Interviewer: What surface of the target does the binder cover?

Designer: The target is a bromodomain-containing protein from the rotifer Rotaria sp. Silwood2, and bromodomains are best known for recognising acetylated lysines. The binder lays two helices across a mostly greasy surface formed by several target helices and a nearby loop. Leucines, valines and aromatic rings dominate it, with a few polar and charged groups around them. Everything we discuss, structures and binding outcomes alike, is a computed estimate from predicted interfaces; nothing has been measured in a laboratory.

Interviewer: Here are the two chains, each numbered from its first residue.

Target: MAWPFQKPVDIKDVPNYYSIIKDPMDLTTLKTKVMNSKFKTICDYIRDVNKIFNNCRQFNPINSTFSQCANVVDNYFRQLLENLMIKDYN
Starting binder: SKDIFKKRLLMIIDFLFEFVEELRKAAKKKGGDDKFFLGDLGDEFLDHALKEITKAREEEADEEADND

The two are predicted to dock like this:
């Protein structure tokens, strides 16, 4: 089972993934980008985080476990943002 | 400040990693078919994360007060 959240999707596990998803993102890559100071605005960070969830929903059926997990983690992310950072960081 | 900004981004990522890993474990145990209990897990994780956020903000405020 290949979870598309924590690490880049391995083509050996999902051979057609990168033919469908043209802008991949995962939490490991995201963390590396933060550590390397790649995000100058909160908007750029949110855009990359949204890719994680949107890619999962695009690749998987709407009612699949993976798509529902994406929805739940997306809601969790937005609540964290509100409580830790102001949503108006642009 | 830049240090606080980067620290907050990393905190969010760490919370996301923890939640996603627990969702992964829950999905394996249930066979991955039941999605409704995933919301309950999200609520529990949010409560935990908010406590950690509150604690971190209190420590930051105390450190600023100590600079007087």
């Amino acid at each position: 089972m290949a979870w598309p959240f924590q690490k880049p999707v391995d083509i050996k596990d999902v051979p057609n993934y990168y033919s469908i998803i043209k802008d991949p993102m995962d939490l490991t890559t995201l963390k590396t980008k933060v550590m390397n100071s790649k995000f100058k605005t909160i908007c750029d960070y949110i855009r990359d985080v949204n890719k994680i969830f949107n890619n999962c929903r695009q690749f998987n059926p709407i009612n699949s476990t993976f798509s529902q997990c994406a929805n739940v983690v997306d809601n969790y992310f937005r609540q964290l943002l509100e409580n830790l950072m102001i949503k108006d960081y642009n | 400040s830049k240090d606080i900004f980067k620290k907050r981004l990393l905190m969010i990522i760490d919370f996301l990693f923890e939640f996603v890993e627990e969702l992964r474990k829950a999905a394996k145990k249930k066979g991955g078919d039941d999605k409704f209990f995933l919301g309950d897990l999200g609520d529990e994780f949010l409560d935990h994360a908010l406590k950690e956020i509150t604690k971190a903000r209190e420590e930051e405020a105390d450190e600023e007060a100590d600079n007087d």

The starting binder is the first baseline. The first design combines D33Q in the loop with F45N and R57I on helix 2. What happens?

Designer: The modelled interaction is essentially unchanged, so the baseline stays. Binder Phe45 rests on target Tyr76; Asn45 still touches it and adds a backbone hydrogen bond. Arg57 hydrogen-bonds to the backbone of target Asn83 and Leu84, whereas Ile57 only grazes Asn83. Residue 33 has no steady contact either way. The gain at 45 may offset the loss at 57.

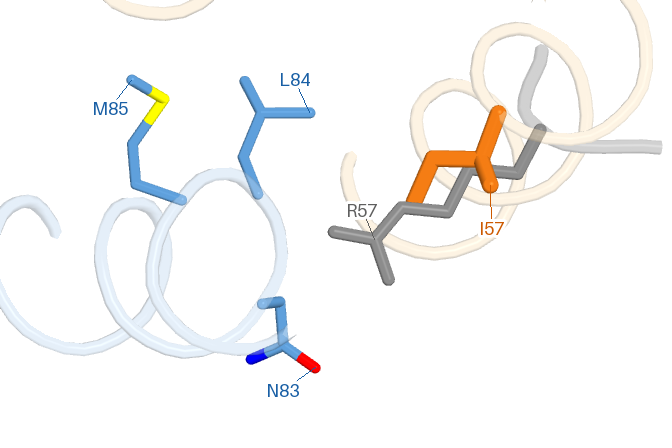
R57I on the binder, with the old side chain in gray, the new one in orange and target Asn83, Leu84 and Met85 in blue. Throughout, dashed lines are the polar contacts of just the one model drawn; only those that persist from model to model count as bonds in the text.

Interviewer: Next, three helix 1 mutations: R8D, F17L and V20Q.

Designer: This design scores level with the baseline, which stays. Asp8 loses Arg8's contact with target Leu84 and sits near target Asp88, a like charge. Leu17 keeps target Gln6 and Leu27 but gives up Thr28. Gln20 trades Val20's contact with target Val73 for a hydrogen bond to target Trp3. That new bond may help make up for the lost contacts.

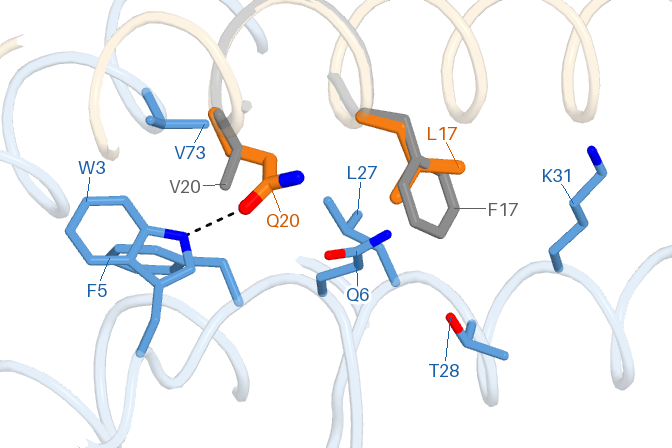
V20Q and F17L on the binder, near target Trp3, Phe5, Gln6, Leu27, Thr28, Lys31 and Val73.

Interviewer: What about L9F and F19Q on helix 1, with A49V on helix 2?

Designer: It underperforms in silico, and the baseline stays. Phe9 keeps Leu9's contacts with target Val34, Tyr45 and Met85, and its backbone hydrogen bond to Tyr45, while adding Ile42. Gln19, though, retains only target Tyr76, losing the Val72 and Val73 that Phe19 covers. Val49 touches Tyr76 just as Ala49 does. Polar glutamine probably suits the valine patch poorly, but the mutations aren't separated.

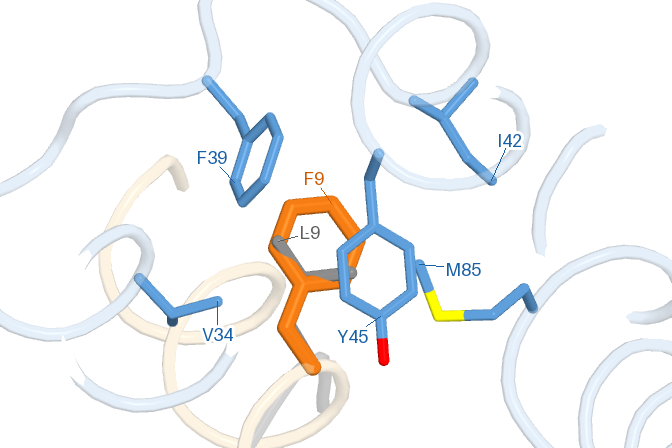
L9F on the binder, beside target Val34, Phe39, Ile42, Tyr45 and Met85.

Interviewer: Position 19 comes up again: F19M, with A27V at the far end of helix 1 and R57E on helix 2.

Designer: There is no real change in predicted binding, so the baseline stays. Met19 holds on to target Val73 and Tyr76 and drops only Val72. Val27 makes fuller contact with target Thr65 than Ala27 does. Glu57 loses Arg57's hydrogen bonds to the target backbone. Methionine is also hydrophobic, which may be why this patch accepts it.

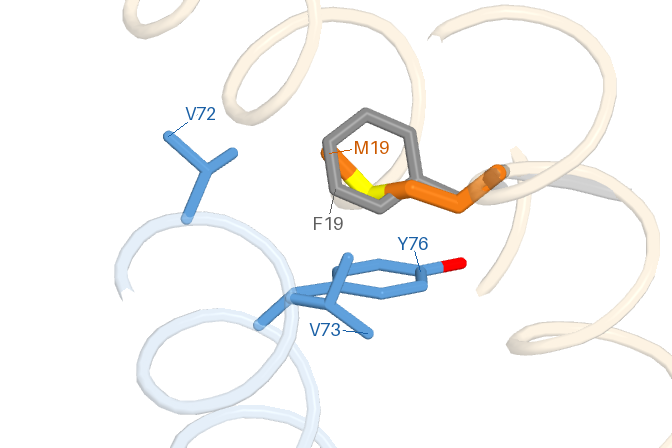
F19M on the binder, facing target Val72, Val73 and Tyr76.

Interviewer: Now F5Y and I13K on helix 1, plus F45M on helix 2.

Designer: The modelled interaction becomes far weaker; the baseline stays. The prediction no longer settles on a definite docked arrangement, so there are no new contacts to read. In the baseline, Phe5 meets target Thr41, Ile42 and Met85, Phe45 meets Tyr76, and Ile13 sits among Leu30, Lys31, Val34 and Tyr45. Lys13 would bring a positive charge close to target Lys31, a plausible problem, though not one this design isolates.

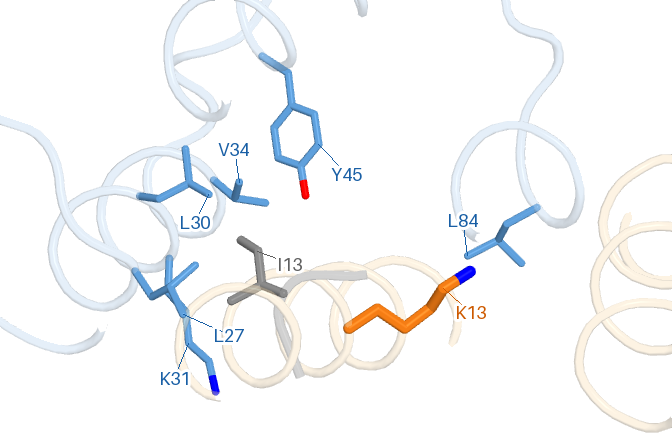
I13K laid onto the earlier design's pose, with target Leu27, Leu30, Lys31, Val34, Tyr45 and Leu84.

Interviewer: The next design has M11F on helix 1, G32D in the loop and K35F on helix 2.

Designer: By the score it's a tie, and the baseline stays. Phe11 makes firmer contact with target Leu84 than Met11. Asp32 loses Gly32's backbone hydrogen bond to target Thr65. Phe35 gives up Lys35's hydrogen bond to the backbone of target Asn63, but spreads over Ser64, Thr65 and Gln68. Added contact and lost hydrogen bonds may roughly cancel.

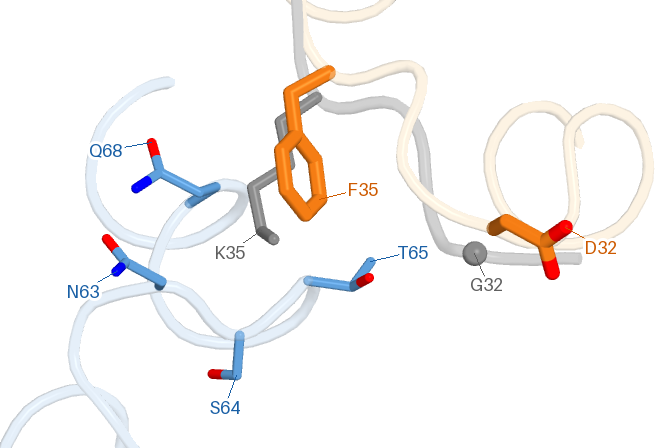
K35F and G32D on the binder, near target Asn63, Ser64, Thr65 and Gln68.

Interviewer: And three neighbours on helix 1: L16F, F17R and F19K?

Designer: Predicted binding weakens greatly, so the baseline stays. Phe16 keeps target Leu27 and Phe77 and reaches Val49, Phe53 and Val73, but leaves Tyr76. Arg17 hydrogen-bonds to target Gln6 and Thr28; Lys19 keeps only Tyr76. Elsewhere, binder Asp14 loses its salt bridge with target Lys31, and Glu21 its hydrogen bond to target Gln6. Two positive charges on a greasy face are a likely burden, though the larger Phe16 may contribute.

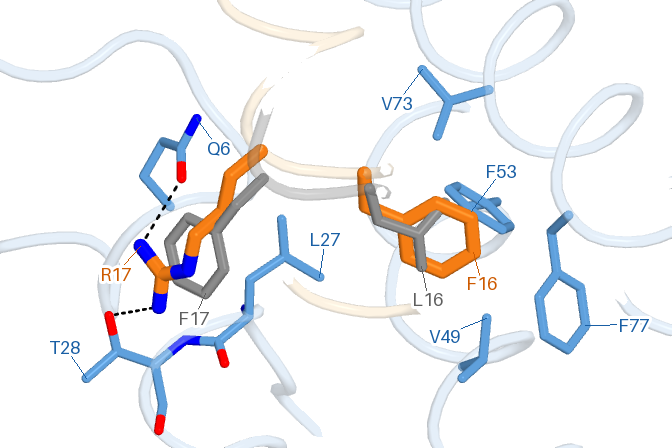
L16F and F17R on the binder, among target Gln6, Leu27, Thr28, Val49, Phe53, Val73 and Phe77.

Interviewer: Then L9M on helix 1, with K35A and G42A on helix 2.

Designer: This one outperforms the baseline in silico, and all three mutations carry forward. Met9 keeps target Val34, Tyr45 and the backbone hydrogen bond to Tyr45, but loses Met85. Ala35 gives up Lys35's contacts with target Asn63 and Gln68. Ala42 lightly touches Val72 as well as the Tyr76 that Gly42 grazes. Overall, the contacts shrink, so they don't explain the gain.

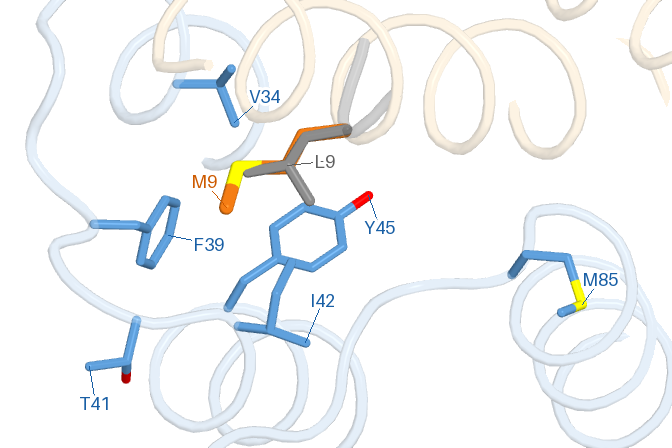
L9M on the binder, with target Val34, Phe39, Thr41, Ile42, Tyr45 and Met85.

Interviewer: On that new baseline: I12L and R24L on helix 1, and L46N on helix 2.

Designer: The modelled interface deteriorates, and the baseline stays. Leu12 keeps target Leu80 and Leu84 and gains Tyr45, but loses Ile12's contacts with Phe77 and Leu81. Leu24 still rests on target Trp3. Asn46 keeps Tyr76 but loses Gln79. Less hydrophobic contact around position 12 may be part of the cost; the design can't say how much.

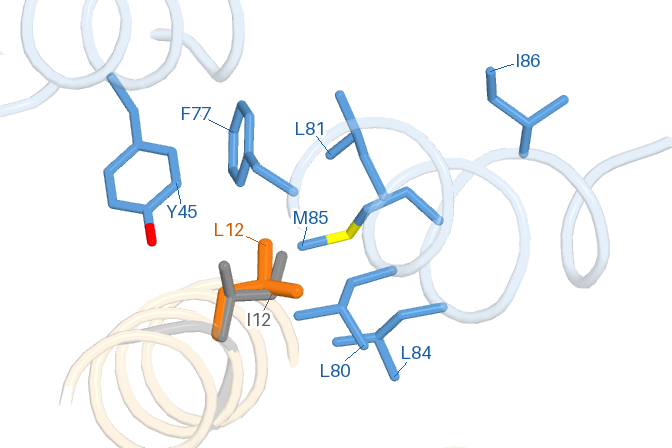
I12L on the binder, near target Tyr45, Phe77, Leu80, Leu81, Leu84, Met85 and Ile86.

Interviewer: What do I13D and F15I on helix 1 do, alongside G32Y in the loop?

Designer: They are predicted to weaken binding severely, and the baseline stays. Again no reliable docked arrangement emerges. Ile13 normally touches target Leu30, Lys31, Val34 and Tyr45; Phe15 covers Tyr76 and Leu80; Gly32 merely brushes Thr65. A charged aspartate at 13 would sit poorly among those hydrophobic neighbours, a reasonable suspicion that the other two changes leave unproven.

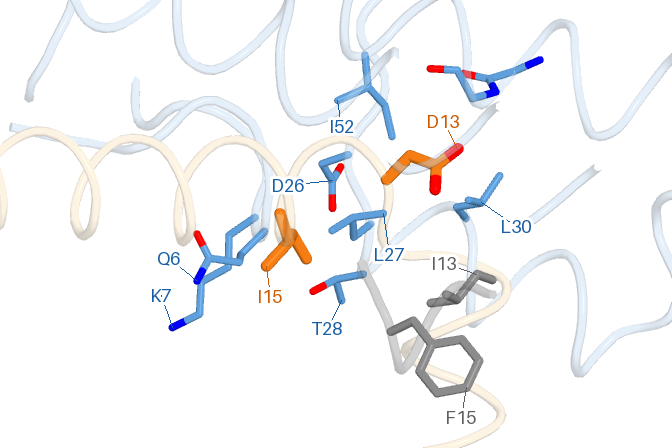
I13D and F15I laid onto the earlier design's pose, with target Gln6, Lys7, Asp26, Leu27, Thr28, Leu30, Asp48, Val49 and Ile52.

Interviewer: Now helix 2 alone: L38M, G39K and D43A.

Designer: The design is superior by the score, and its three mutations join the baseline. Met38 keeps Leu38's contact with target Val72 and adds Cys69. Residues 39 and 43 have no steady target contact before or after. Methionine's extra reach may help, but the contacts can't show what the other two contribute.

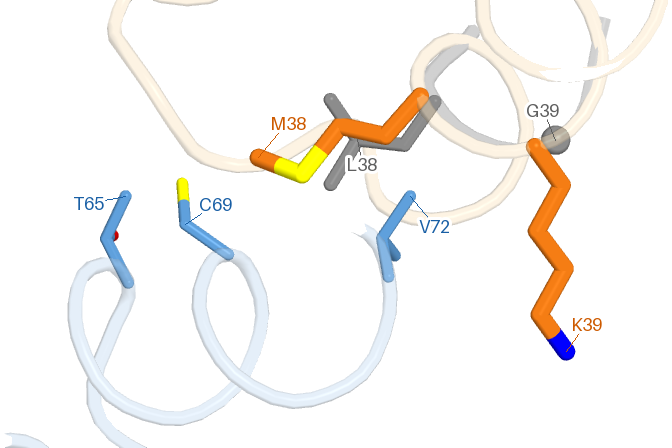
L38M and G39K on the binder, near target Thr65, Cys69 and Val72.

Interviewer: Next, L16P on helix 1 with L46D and L50W on helix 2.

Designer: The modelled interaction is far weaker, so the baseline stays. No dependable pose remains. Leu16 had been touching target Leu27, Tyr76 and Phe77; Leu46, Tyr76 and Gln79; and Leu50, Asn83. Proline commonly disrupts the middle of a helix, so L16P is a strong suspect, but L46D also puts a charge where a hydrophobic side chain was.

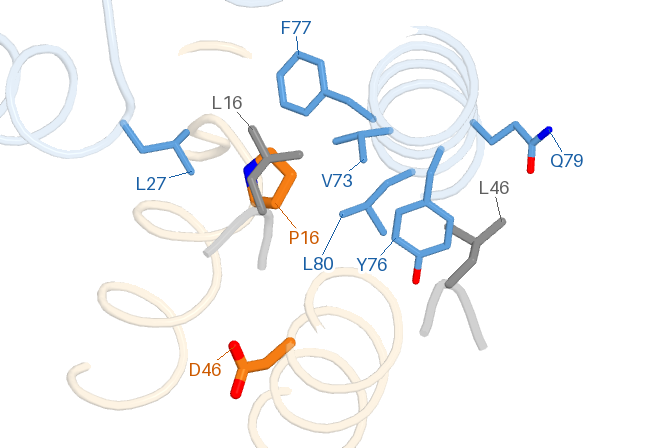
L16P and L46D on the binder, with target Leu27, Val73, Tyr76, Phe77, Gln79 and Leu80.

Interviewer: Position 13 returns with I13T, joined by F45Q and I53L on helix 2.

Designer: Predicted binding holds steady, and the baseline stays. Thr13 keeps target Leu30 and Lys31, loses Val34, and hydrogen-bonds to Tyr45 through both side chain and backbone. Gln45 still touches Tyr76, and Leu53 still touches Leu84. Threonine is small and uncharged, which may let it fit while its new hydrogen bonds offset the lost contact.

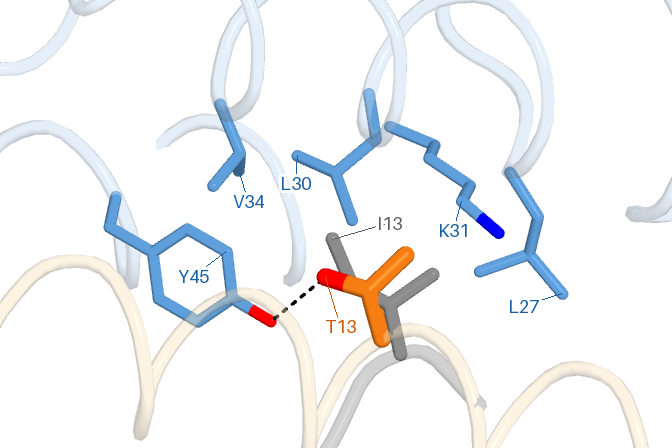
I13T on the binder, beside target Leu27, Leu30, Lys31, Val34 and Tyr45.

Interviewer: I13T appears again, this time with M9A and F19L, all on helix 1.

Designer: Once more the score barely moves; the baseline stays. Ala9 keeps target Val34, Tyr45 and its backbone hydrogen bond to Tyr45, but loses Phe39 and Met85. Thr13 again hydrogen-bonds to Tyr45. Leu19 keeps Tyr76 and gives up Val72 and Val73. Binder Phe5 picks up target Phe39, which may repay some of the loss.

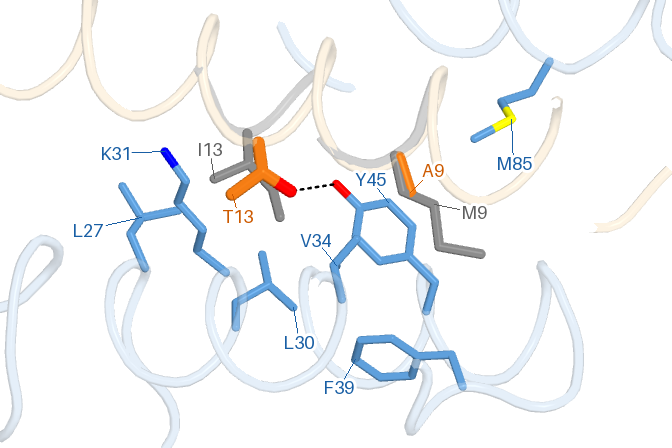
I13T and M9A on the binder, near target Leu27, Leu30, Lys31, Val34, Phe39, Tyr45 and Met85.

Interviewer: How about F5M near the start of helix 1, G32N in the loop and R57L on helix 2?

Designer: The modelled interface improves, and these three mutations enter the baseline. Yet Met5 only skims target Met85, where Phe5 also meets Thr41 and Ile42. Asn32 loses the backbone hydrogen bond to Thr65, and Leu57 swaps Arg57's hydrogen bond to the backbone of Asn83 for light touches on Asn83 and Leu84. The listed contacts don't account for the improvement.

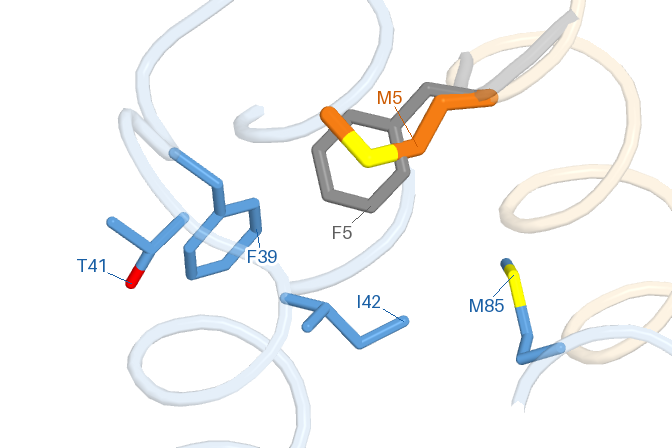
F5M on the binder, with target Phe39, Thr41, Ile42 and Met85.

Interviewer: On that baseline, M9K, F17N and E21S, all on helix 1?

Designer: The design is far inferior by the score, and the baseline stays. The docked arrangement is lost. Met9 had covered target Val34, Tyr45 and Met85; Phe17 had covered Gln6, Leu27 and Thr28; and Glu21 had hydrogen-bonded to Gln6. Replacing two hydrophobic side chains with a charged and a polar one probably hurts, though neither is tested alone.

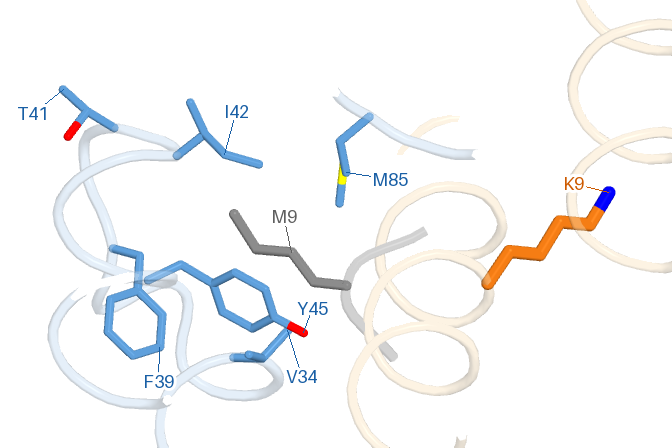
M9K laid onto the earlier design's pose, with target Val34, Phe39, Thr41, Ile42, Tyr45 and Met85.

Interviewer: And I13R, L16D and L23E, again along helix 1?

Designer: Predicted binding drops sharply, and the baseline stays. No trustworthy pose survives. Ile13 had touched target Leu30, Lys31, Val34 and Tyr45; Leu16 had touched Leu27, Tyr76 and Phe77; and Leu23 had touched Trp3. Three charges replace three hydrophobic side chains on one helix, the likeliest source of trouble, with no way to divide the blame.

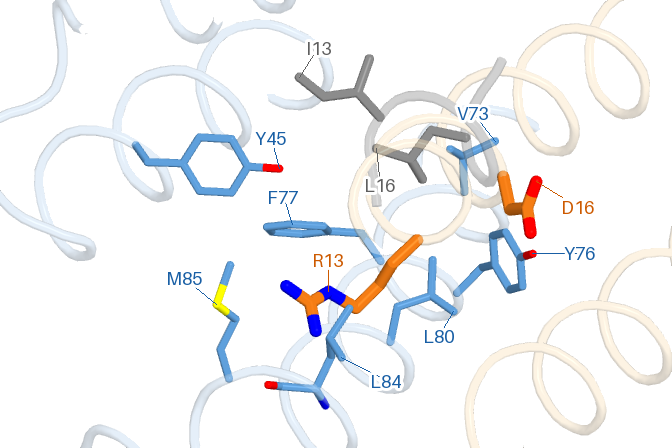
L16D and I13R laid onto the earlier design's pose, with target Tyr45, Val73, Tyr76, Phe77, Leu80, Leu84 and Met85.

Interviewer: Which design ends up best overall?

Designer: The baseline carrying F5M, L9M, G32N, K35A, L38M, G39K, G42A, D43A and R57L. It is predicted to bind far more strongly than the starting design, with a confidently modelled interface.

Final binder: SKDIMKKRMLMIIDFLFEFVEELRKAAKKKGNDDAFFMKDLAAEFLDHALKEITKALEEEADEEADND

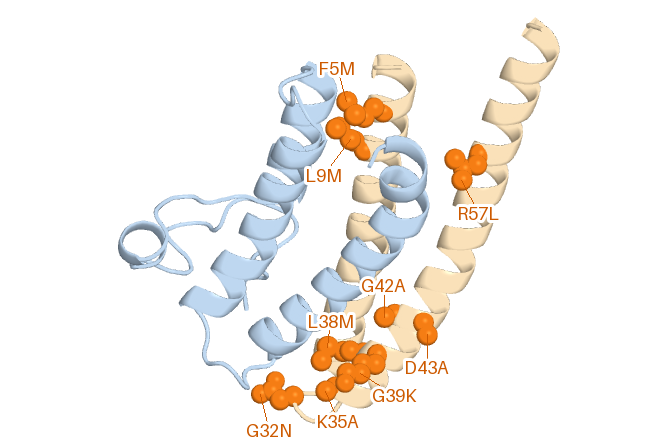
The whole final complex, with the target in pale blue, the binder in pale orange and the side chains that differ from the start as orange spheres.

Interviewer: So what does this target want from a binder?

Designer: The predictions favor a hydrophobic stripe along helix 1. Binder residues 9, 12, 13, 16, 17 and 19 carry much of it, against target Leu27, Val34, Tyr45, Val73, Tyr76, Phe77 and Leu84. Position 9 accepts leucine, methionine or even alanine; 13 suits isoleucine or threonine; and 19 takes phenylalanine, methionine or leucine. Leucine is worth keeping at 16, since every design that changes it fares far worse, always in company with other mutations.

On helix 2, methionine at 38 belongs to an improved design, and leucine at 46 looks worth keeping. The rim is more forgiving: position 45 tolerates asparagine or glutamine, and 57 doesn't need its arginine.

What to avoid, on this evidence, is charge within the stripe, at 9, 13, 16, 17 or 19, and proline at 16. Those cautions come from grouped mutations, so they are strong suspicions, not isolated effects. Nor is contact everything: two of the improved designs lose listed contacts, and the model doesn't show why.